# An Antibody Fv Against a Bacterial Carrier Domain

The surface that the binder covered on its target, a bacterial carrier domain-containing protein, was largely helical. Acidic side chains lay among threonines and aliphatic residues, beside a loop bearing lysine, arginine, proline and leucine. All structures and binding effects described here were predicted by computation, and none was measured.

Target sequence: MNRQEIEDIVLDTVATILKRPLDAGLNSTRSSIVEWDSLKHVEIMFALEDELGTEFSEEELAQLDSVMKIVDVVAARQAA

Starting Fv: VH: QVQLQESGPGLVKPSQTLSLTCSFSGFSLPADRASFGWIRQPSGKGLEWLAYIRGAGLKFYNPSLKSRLTISKDTSKNQVSLKITSVTAADTAVYFCARALYLILDYWGQGTLVTVSS VL: DIQMTQSTSSLSASVGDRVTITCRASQRNIRFVAWYQQKPGKAVKLLIYYDDKLQSGVPSRFSGSGSGTDYTLTISSLQQEDFATYFCQQKGVRTSTFGQGTKLEIK

The predicted pose of the binder on its target:
Amino acid sequence: MNRQEIEDIVLDTVATILKRPLDAGLNSTRSSIVEWDSLKHVEIMFALEDELGTEFSEEELAQLDSVMKIVDVVAARQAA
Amino acid sequence: QVQLQESGPGLVKPSQTLSLTCSFSGFSLPADRASFGWIRQPSGKGLEWLAYIRGAGLKFYNPSLKSRLTISKDTSKNQVSLKITSVTAADTAVYFCARALYLILDYWGQGTLVTVSS
Amino acid sequence: DIQMTQSTSSLSASVGDRVTITCRASQRNIRFVAWYQQKPGKAVKLLIYYDDKLQSGVPSRFSGSGSGTDYTLTISSLQQEDFATYFCQQKGVRTSTFGQGTKLEIK
């Protein structure tokens, strides 16, 4: 799965779980989106584990608080 | 304005391959990130999704038809295509294409009728 | 695979009535439900997305609600132009299924 394919999955998952289109697209961050609370963050990250075939550590769940950070971590794993 | 137009053969004989094209226009950025779907409707019946292609090219197919379906996108021609192999009378339907943005099917074409008949 | 069931295939109502159309998912693991209107000879029109969000240009008499497995489309005061067939759809990243449709006939 290339980076753009990962981006599409992450963007769609975040938008659908937050129930809003993402005005900032790839630049969307948890701090800028009030709907992106701690419950929604857990839902997003678990959904992404299923859809991307990966697992996030507890540290990653806490640290990956933007679309770009999530894409960067997943893309780096798939390049390995 | 976003527009989608389906084009198909009208009549196809059983066992042949059905080829459909969706021409789209009126997209602003990020049109190259838009996803597209194909949906069909047999006469007097409901809607059945067939295939979905994501902006970067990931493809998803209806599992009951997956072995017979091929979806593709040619952004240089502003087209999305669908092929269905080994058609039977059960494939007679109106075929729609639709655009998706964040998985919302916000624009649909008018549909094109394909009849499978000997 | 997730089935979407619209238990009512046909519904008759009068102008001004409140109409509710229901849809049930076979499983809870759907991302959202959307609702569509289809009239003969017209392109299918999106009404409601993300369970309860009204699409731009759709009259405010249309609303969506529901969670889990049970979803509804409501028309608060039925108008003559609302004669149509209505479909629910579940949408996931990899999958999509439509309900069978409910034909709304205006008396």
């Amino acid at each position: 799965m290339n980076r753009q394919e990962i981006e599409d999955i992450v963007l769609d998952t975040v938008a659908t779980i937050l129930k809003r289109p993402l005005d900032a697209g790839l630049n969307s961050t948890r701090s800028s989106i009030v709907e992106w609370d701690s419950l929604k963050h857990v839902e997003i990250m678990f959904a992404l584990e299923d859809e991307l075939g990966t697992e996030f550590s507890e540290e990653e769940l806490a640290q990956l608080d933007s679309v770009m950070k999530i894409v960067d971590v997943v893309a780096a794993r798939q390049a390995a | 304005q976003v527009q989608l137009q389906e084009s198909g053969p009208g009549l196809v004989k059983p066992s042949q391959t059905l080829s459909l094209t969706c021409s789209f226009s009126g997209f602003s950025l990020p049109a190259d990130r838009a996803s597209f779907g194909w949906i069909r409707q047999p006469s007097g019946k409901g809607l059945e999704w067939l295939a979905y292609i994501r902006g970067a090219g990931l493809k998803f197919y209806n599992p009951s038809l997956k072995s017979r379906l091929t979806i593709s996108k040619d952004t240089s021609k502003n087209q999305v295509s669908l092929k269905i192999t080994s058609v039977t009378a059960a494939d007679t339907a109106v075929y729609f294409c639709a655009r998706a943005l964040y998985l919302i099917l916000d624009y649909w074409g008018q549909g094109t009728l394909v009849t499978v008949s000997s | 695979d997730i089935q979407m069931t619209q238990s009512t295939s046909s519904l008759s109502a009068s102008v001004g009535d409140r109409v509710t159309i229901t849809c049930r998912a076979s499983q809870r693991n759907i991302r959202f439900v959307a609702w569509y209107q289809q009239k003969p000879g017209k392109a299918v029109k999106l009404l409601i997305y993300y369970d309860d969000k009204l699409q731009s240009g759709v009259p405010s008499r249309f609303s969506g609600s529901g969670s889990g497995t049970d979803y509804t489309l409501t028309i608060s005061s039925l108008q003559q132009e609302d004669f149509a067939t209505y479909f629910c759809q579940q949408k996931g990243v990899r999958t999509s299924t439509f309900g069978q449709g409910t034909k709304l006939e205006i008396k």

Residues were numbered sequentially along each chain. Each candidate was made from the running best, initially the starting Fv, and compared with it.

## The acidic helix and its neighboring loop

Candidate 1 combined heavy-chain A56→H and L103→K, and it ranked far lower. The alanine, in CDR-H2, had rested against target Q4 and E5, with its backbone hydrogen-bonded to D8. The leucine, in CDR-H3, had covered target D12 and T16. The variant could not be placed reliably on the target. Histidine may have crowded the helix, or lysine may have brought charge into a packed site, but the effects could not be separated. Neither mutation was kept.

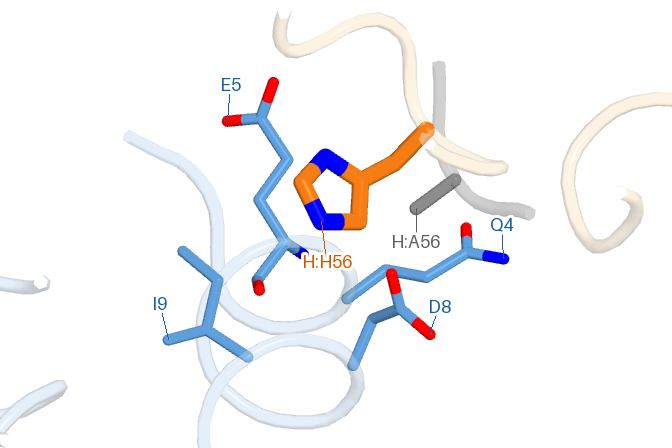
Heavy-chain A56→H beside target Q4, E5, D8 and I9, with the old side chain gray, the new one orange and target residues blue. In every panel, a dashed line is a polar contact in that particular model; the text goes by what most predictions agree on, which may be fewer bonds.

Candidate 2, with heavy-chain R33→Y and light-chain Y50→W, underperformed in silico and was dropped. In CDR-H1, arginine had formed salt bridges with target E7 and D8, whereas tyrosine only grazed Q4. In CDR-L2, tryptophan preserved packing with target K19, R20 and P21 but lost T16. Heavy-chain Y102 also lost its contacts with target L11 and L22. The missing charge pairing was a plausible cost, although either mutation could have contributed.

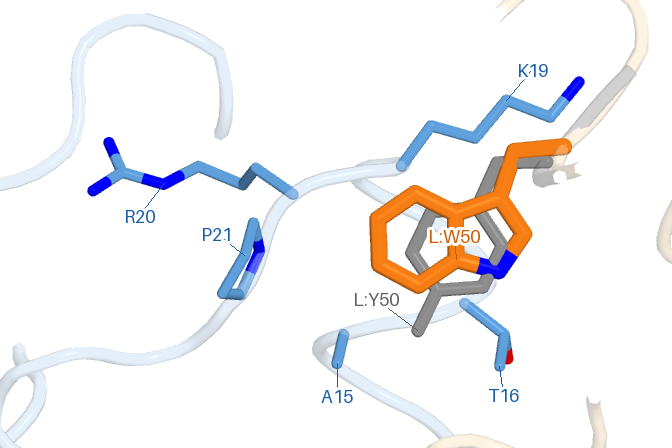
Light-chain Y50→W beside target A15, T16, K19, R20 and P21.

Candidate 3 carried heavy-chain Y102→V, in CDR-H3, and was far inferior by the score. Tyrosine had lain against target L11, A15, P21 and L22 and hydrogen-bonded to the L22 backbone. With valine, no dependable binding arrangement emerged. A short side chain without a hydroxyl probably could not replace a ring spanning this nonpolar patch, and the tyrosine stayed.

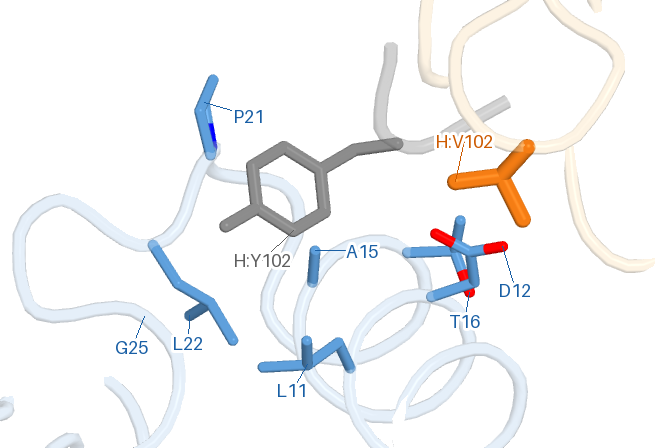
Heavy-chain Y102→V, laid onto the earlier design's pose, near target L11, A15, P21 and L22.

Candidate 4 introduced light-chain R31→N, in CDR-L1, and ranked about the same, so it was not adopted. Arginine's packing on target T16 and salt bridge with E51 gave way to a backbone hydrogen bond to K19. Light-chain R94 gained a salt bridge with target E51, which may have compensated.

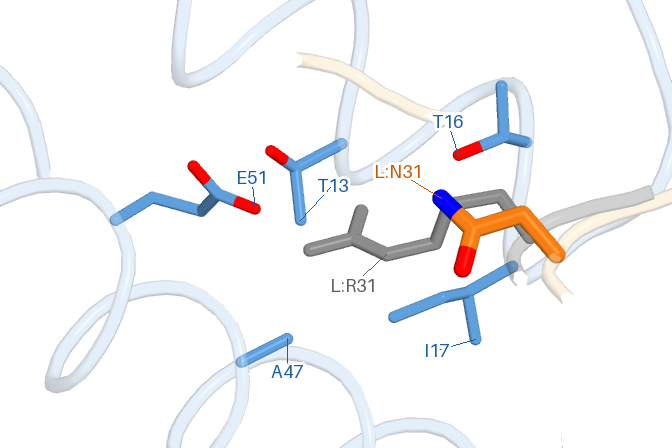
Light-chain R31→N near target T13, T16, I17, A47 and E51.

## CDR-H2 and the start of the helix

In candidate 5, heavy-chain G55→K made the modelled interaction much weaker. Glycine had only brushed target D8, and lysine packed against it, but the binder shifted and heavy-chain R33 lost its salt bridges with target E7 and D8. Although lysine complements an acidic surface in charge, this loop probably depended on glycine's small size or backbone freedom. Glycine was retained.

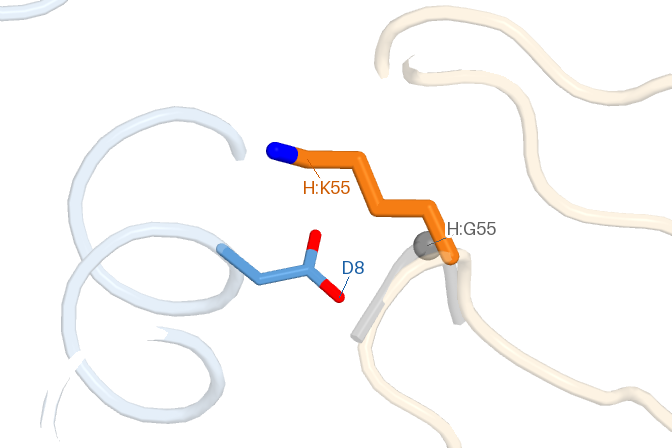
Heavy-chain G55→K beside target D8.

In candidate 6, heavy-chain A56→S made the modelled interaction stronger, giving a new running best. Serine kept the packing against target Q4 and E5 and hydrogen-bonded to D8 through its side chain, where alanine had used its backbone. A hydroxyl likely suited the carboxylate while adding little bulk. Elsewhere, light-chain R94 gained a salt bridge with target E51, and heavy-chain R54 stopped packing against target D12.

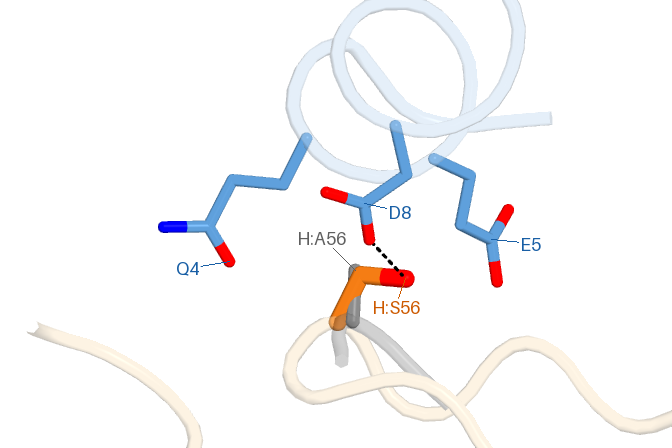
Heavy-chain A56→S beside target Q4, E5 and D8.

## The light-chain loops and CDR-H2

Candidate 7 paired light-chain R31→M with light-chain R94→K, in CDR-L3, and ranked worse. Both arginines had formed salt bridges with target E51. Methionine instead touched target T16 and made a backbone hydrogen bond to K19, while lysine found no lasting partner despite its charge. Heavy-chain R33 also lost its bridge to target D8. Leaving target E51 unpaired may have mattered, but neither mutation was tested alone, and both were discarded.

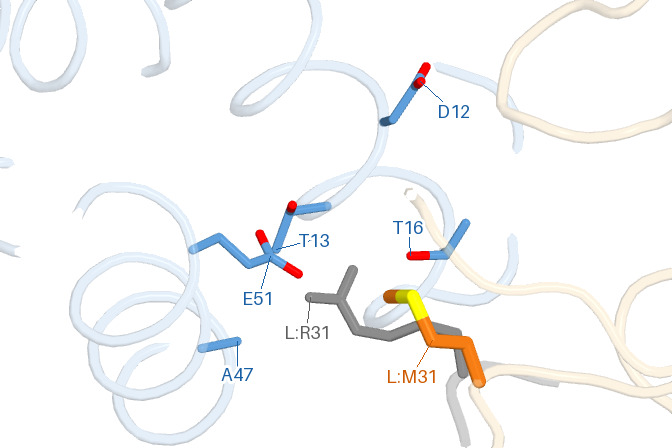
Light-chain R31→M near target D12, T13, T16, A47 and E51.

Candidate 8, heavy-chain S56→R, ranked far lower and was set aside. Serine had fitted against target Q4 and E5 while bonding to D8, but the arginine variant yielded no trustworthy model of the complex. Together with the alanine and histidine variants, this suggested a site with room for only a small side chain.

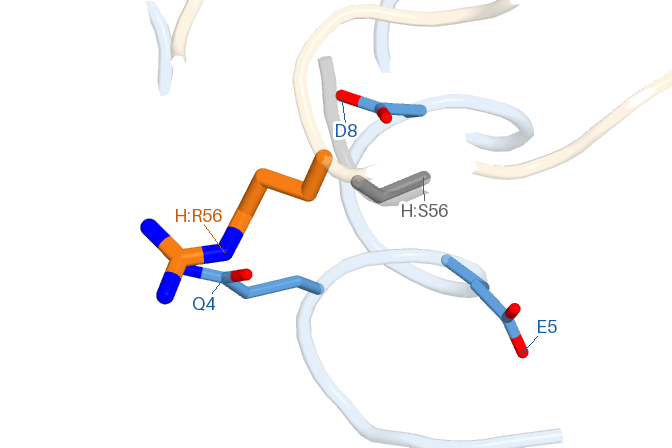
Heavy-chain S56→R, laid onto the earlier design's pose, beside target Q4, E5 and D8.

Candidate 9 carried light-chain Y50→R and greatly underperformed in silico. Tyrosine had packed against target T16, K19 and R20, and with arginine the binder's placement became uncertain. An aromatic ring can lie along the hydrocarbon stems of basic side chains, whereas another positive charge may have been repelled. The tyrosine remained.

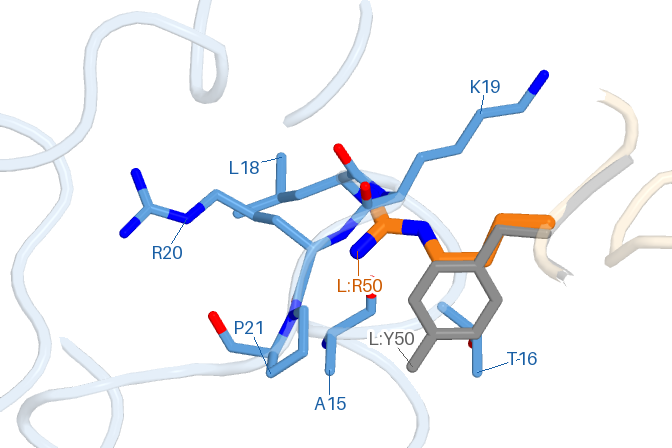
Light-chain Y50→R, laid onto the earlier design's pose, near target T16, K19, R20 and P21.

Candidate 10 joined light-chain R31→S to light-chain V93→I, in CDR-L3, and was about equal by the score. Serine gave up arginine's contacts with target T13, T16 and E51 and scarcely reached K19. Isoleucine kept valine's packing on target E51 and extended it to D12 and T13. The changes may have offset each other, or each may have mattered little. Neither was carried forward.

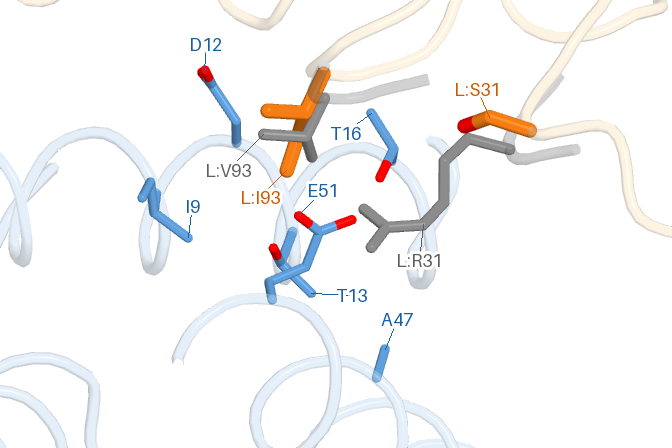
Light-chain R31→S and V93→I near target I9, D12, T13, T16, A47 and E51.

Candidate 11, heavy-chain R54→Y in CDR-H2, ranked higher and became the running best. Arginine had packed against target D8, hydrogen-bonded to its backbone and formed a salt bridge with D12. Tyrosine packed against both aspartates and hydrogen-bonded to D12. The ring's fit along the helix apparently outweighed the lost charge pair, perhaps because charged groups are costly to strip of water.

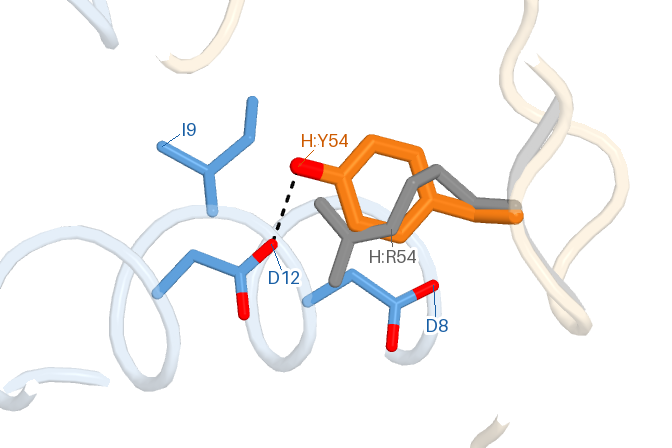
Heavy-chain R54→Y beside target D8, I9 and D12.

## CDR-L1 and heavy-chain positions behind the interface

Candidate 12 combined heavy-chain A100→L with light-chain R31→S and was inferior by the score. Neither alanine nor leucine at this CDR-H3 position engaged the target steadily. Serine merely skimmed target T16, losing arginine's hydrogen bond there and its bridge to E51. Heavy-chain R33 also lost contact with target L11, as did heavy-chain Y54 with target D12. Because the serine had been tolerated in candidate 10, a disturbance from the larger leucine was plausible but unproven. The pair was rejected.

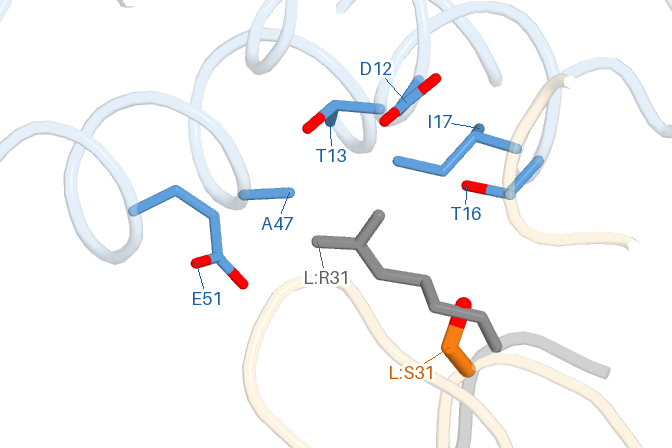
Light-chain R31→S near target D12, T13, T16 and E51.

Candidate 13 combined heavy-chain L101→D, also in CDR-H3, with light-chain R31→S and ranked far worse. Neither leucine nor aspartate had a persistent target contact. Serine lacked the bridge to target E51 but touched T16 and made a backbone hydrogen bond to K19. Heavy-chain L103 and light-chain Y50 both lost their packing against target T16. Replacing a hydrophobic residue with a charged one may have unsettled CDR-H3, although that mutation was not isolated. The running best was unchanged.

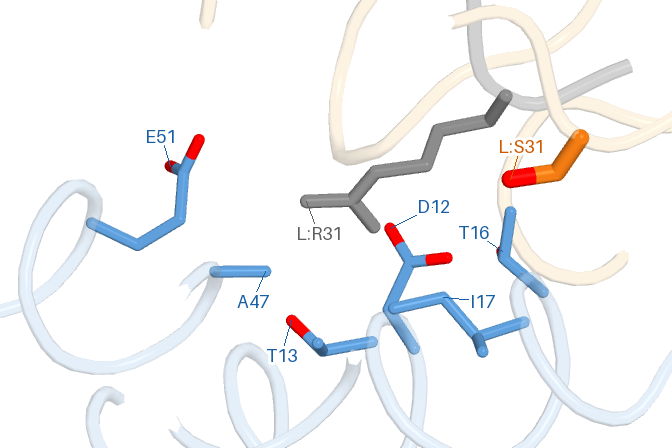
Light-chain R31→S with target D12, T13, T16, I17, A47 and E51.

Candidate 14 combined heavy-chain F36→V, in CDR-H1, with heavy-chain L105→M, in CDR-H3, and outperformed the running best in silico. Both mutations were carried forward. Neither position held a steady target contact before or after. Heavy-chain R33 gained a hydrogen bond to the backbone of target Q4, while light-chain R31 lost its hydrogen bond to target T16. These contacts did not explain the gain, and neither mutation could be credited alone.

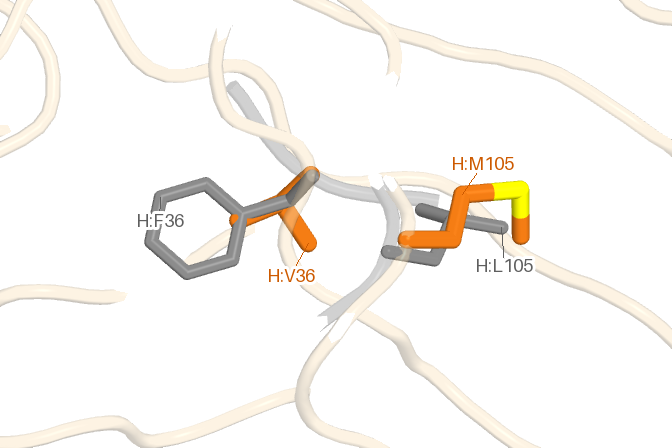
Heavy-chain F36→V and L105→M, with no target residue close enough to be drawn.

## The light-chain edge

Candidate 15 introduced light-chain D51→E, in CDR-L2, and left the modelled interaction essentially unchanged. Both acids formed a salt bridge with target K19, suggesting that this flexible lysine accommodated either length. Heavy-chain R33 added packing on target E7, and light-chain R31 added hydrogen bonds to target T16 and K19, without evident benefit. Aspartate was kept.

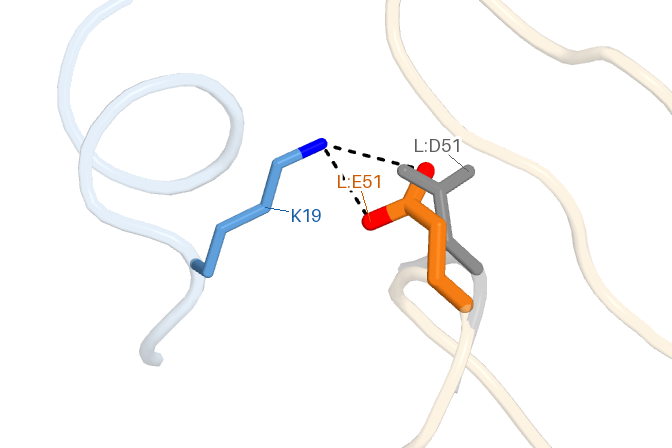
Light-chain D51→E beside target K19.

Candidate 16 carried light-chain V93→I alone and ranked about level with the running best. Valine had packed against target I9 and E51, and isoleucine also reached D12 and T13. As in candidate 10, broader contact brought no clear predicted advantage, so valine stayed.

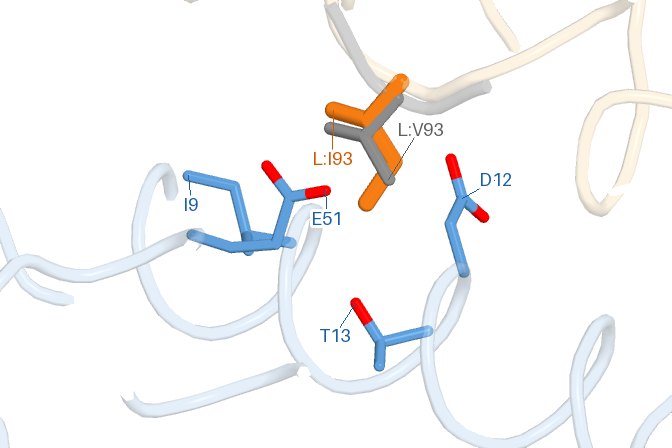
Light-chain V93→I beside target I9, D12, T13 and E51.

## The whole interface

Candidate 14 was the best design overall, carrying heavy-chain F36→V, R54→Y, A56→S and L105→M with an unchanged light chain. It ranked far higher than the start, and its interface was predicted with confidence.

Final Fv: VH: QVQLQESGPGLVKPSQTLSLTCSFSGFSLPADRASVGWIRQPSGKGLEWLAYIYGSGLKFYNPSLKSRLTISKDTSKNQVSLKITSVTAADTAVYFCARALYLIMDYWGQGTLVTVSS VL: DIQMTQSTSSLSASVGDRVTITCRASQRNIRFVAWYQQKPGKAVKLLIYYDDKLQSGVPSRFSGSGSGTDYTLTISSLQQEDFATYFCQQKGVRTSTFGQGTKLEIK

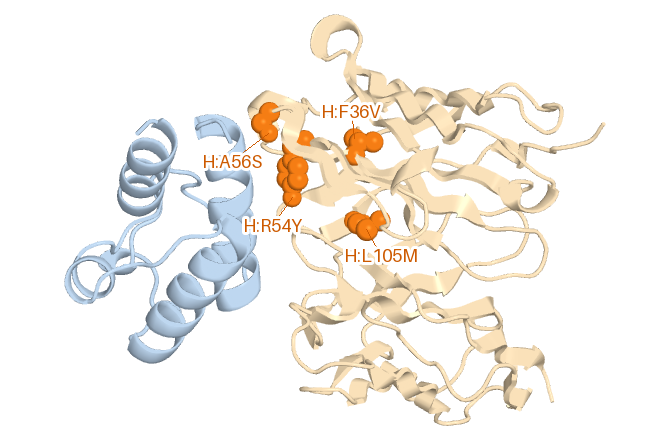
The whole final complex, with the target pale blue, the binder pale orange and side chains that differ from the start as orange spheres.

Along the acidic helix, the predictions favored arginine at heavy-chain 33 for target E7 and D8, tyrosine at heavy-chain 54 for D8 and D12, and a small hydrogen-bond donor at heavy-chain 56, next to a retained glycine. They also favored heavy-chain Y102 across the nonpolar patch between helix and loop, with heavy-chain L58 and L103 supplying further packing.

On the light-chain side, the preferred models had tyrosine at position 50 against the target's basic loop, an acid at position 51 for target K19, and an arginine available to target E51. Light-chain positions 31 and 93 tolerated some variation.

The predictions argued against long basic side chains at heavy-chain 55 and 56 or light-chain 50, and against shrinking heavy-chain Y102. Less certainly, they disfavored bulk at heavy-chain 100 and charge at heavy-chain 101. Although much of this surface was acidic, they favored close fit and well-placed hydrogen bonds over added positive charge.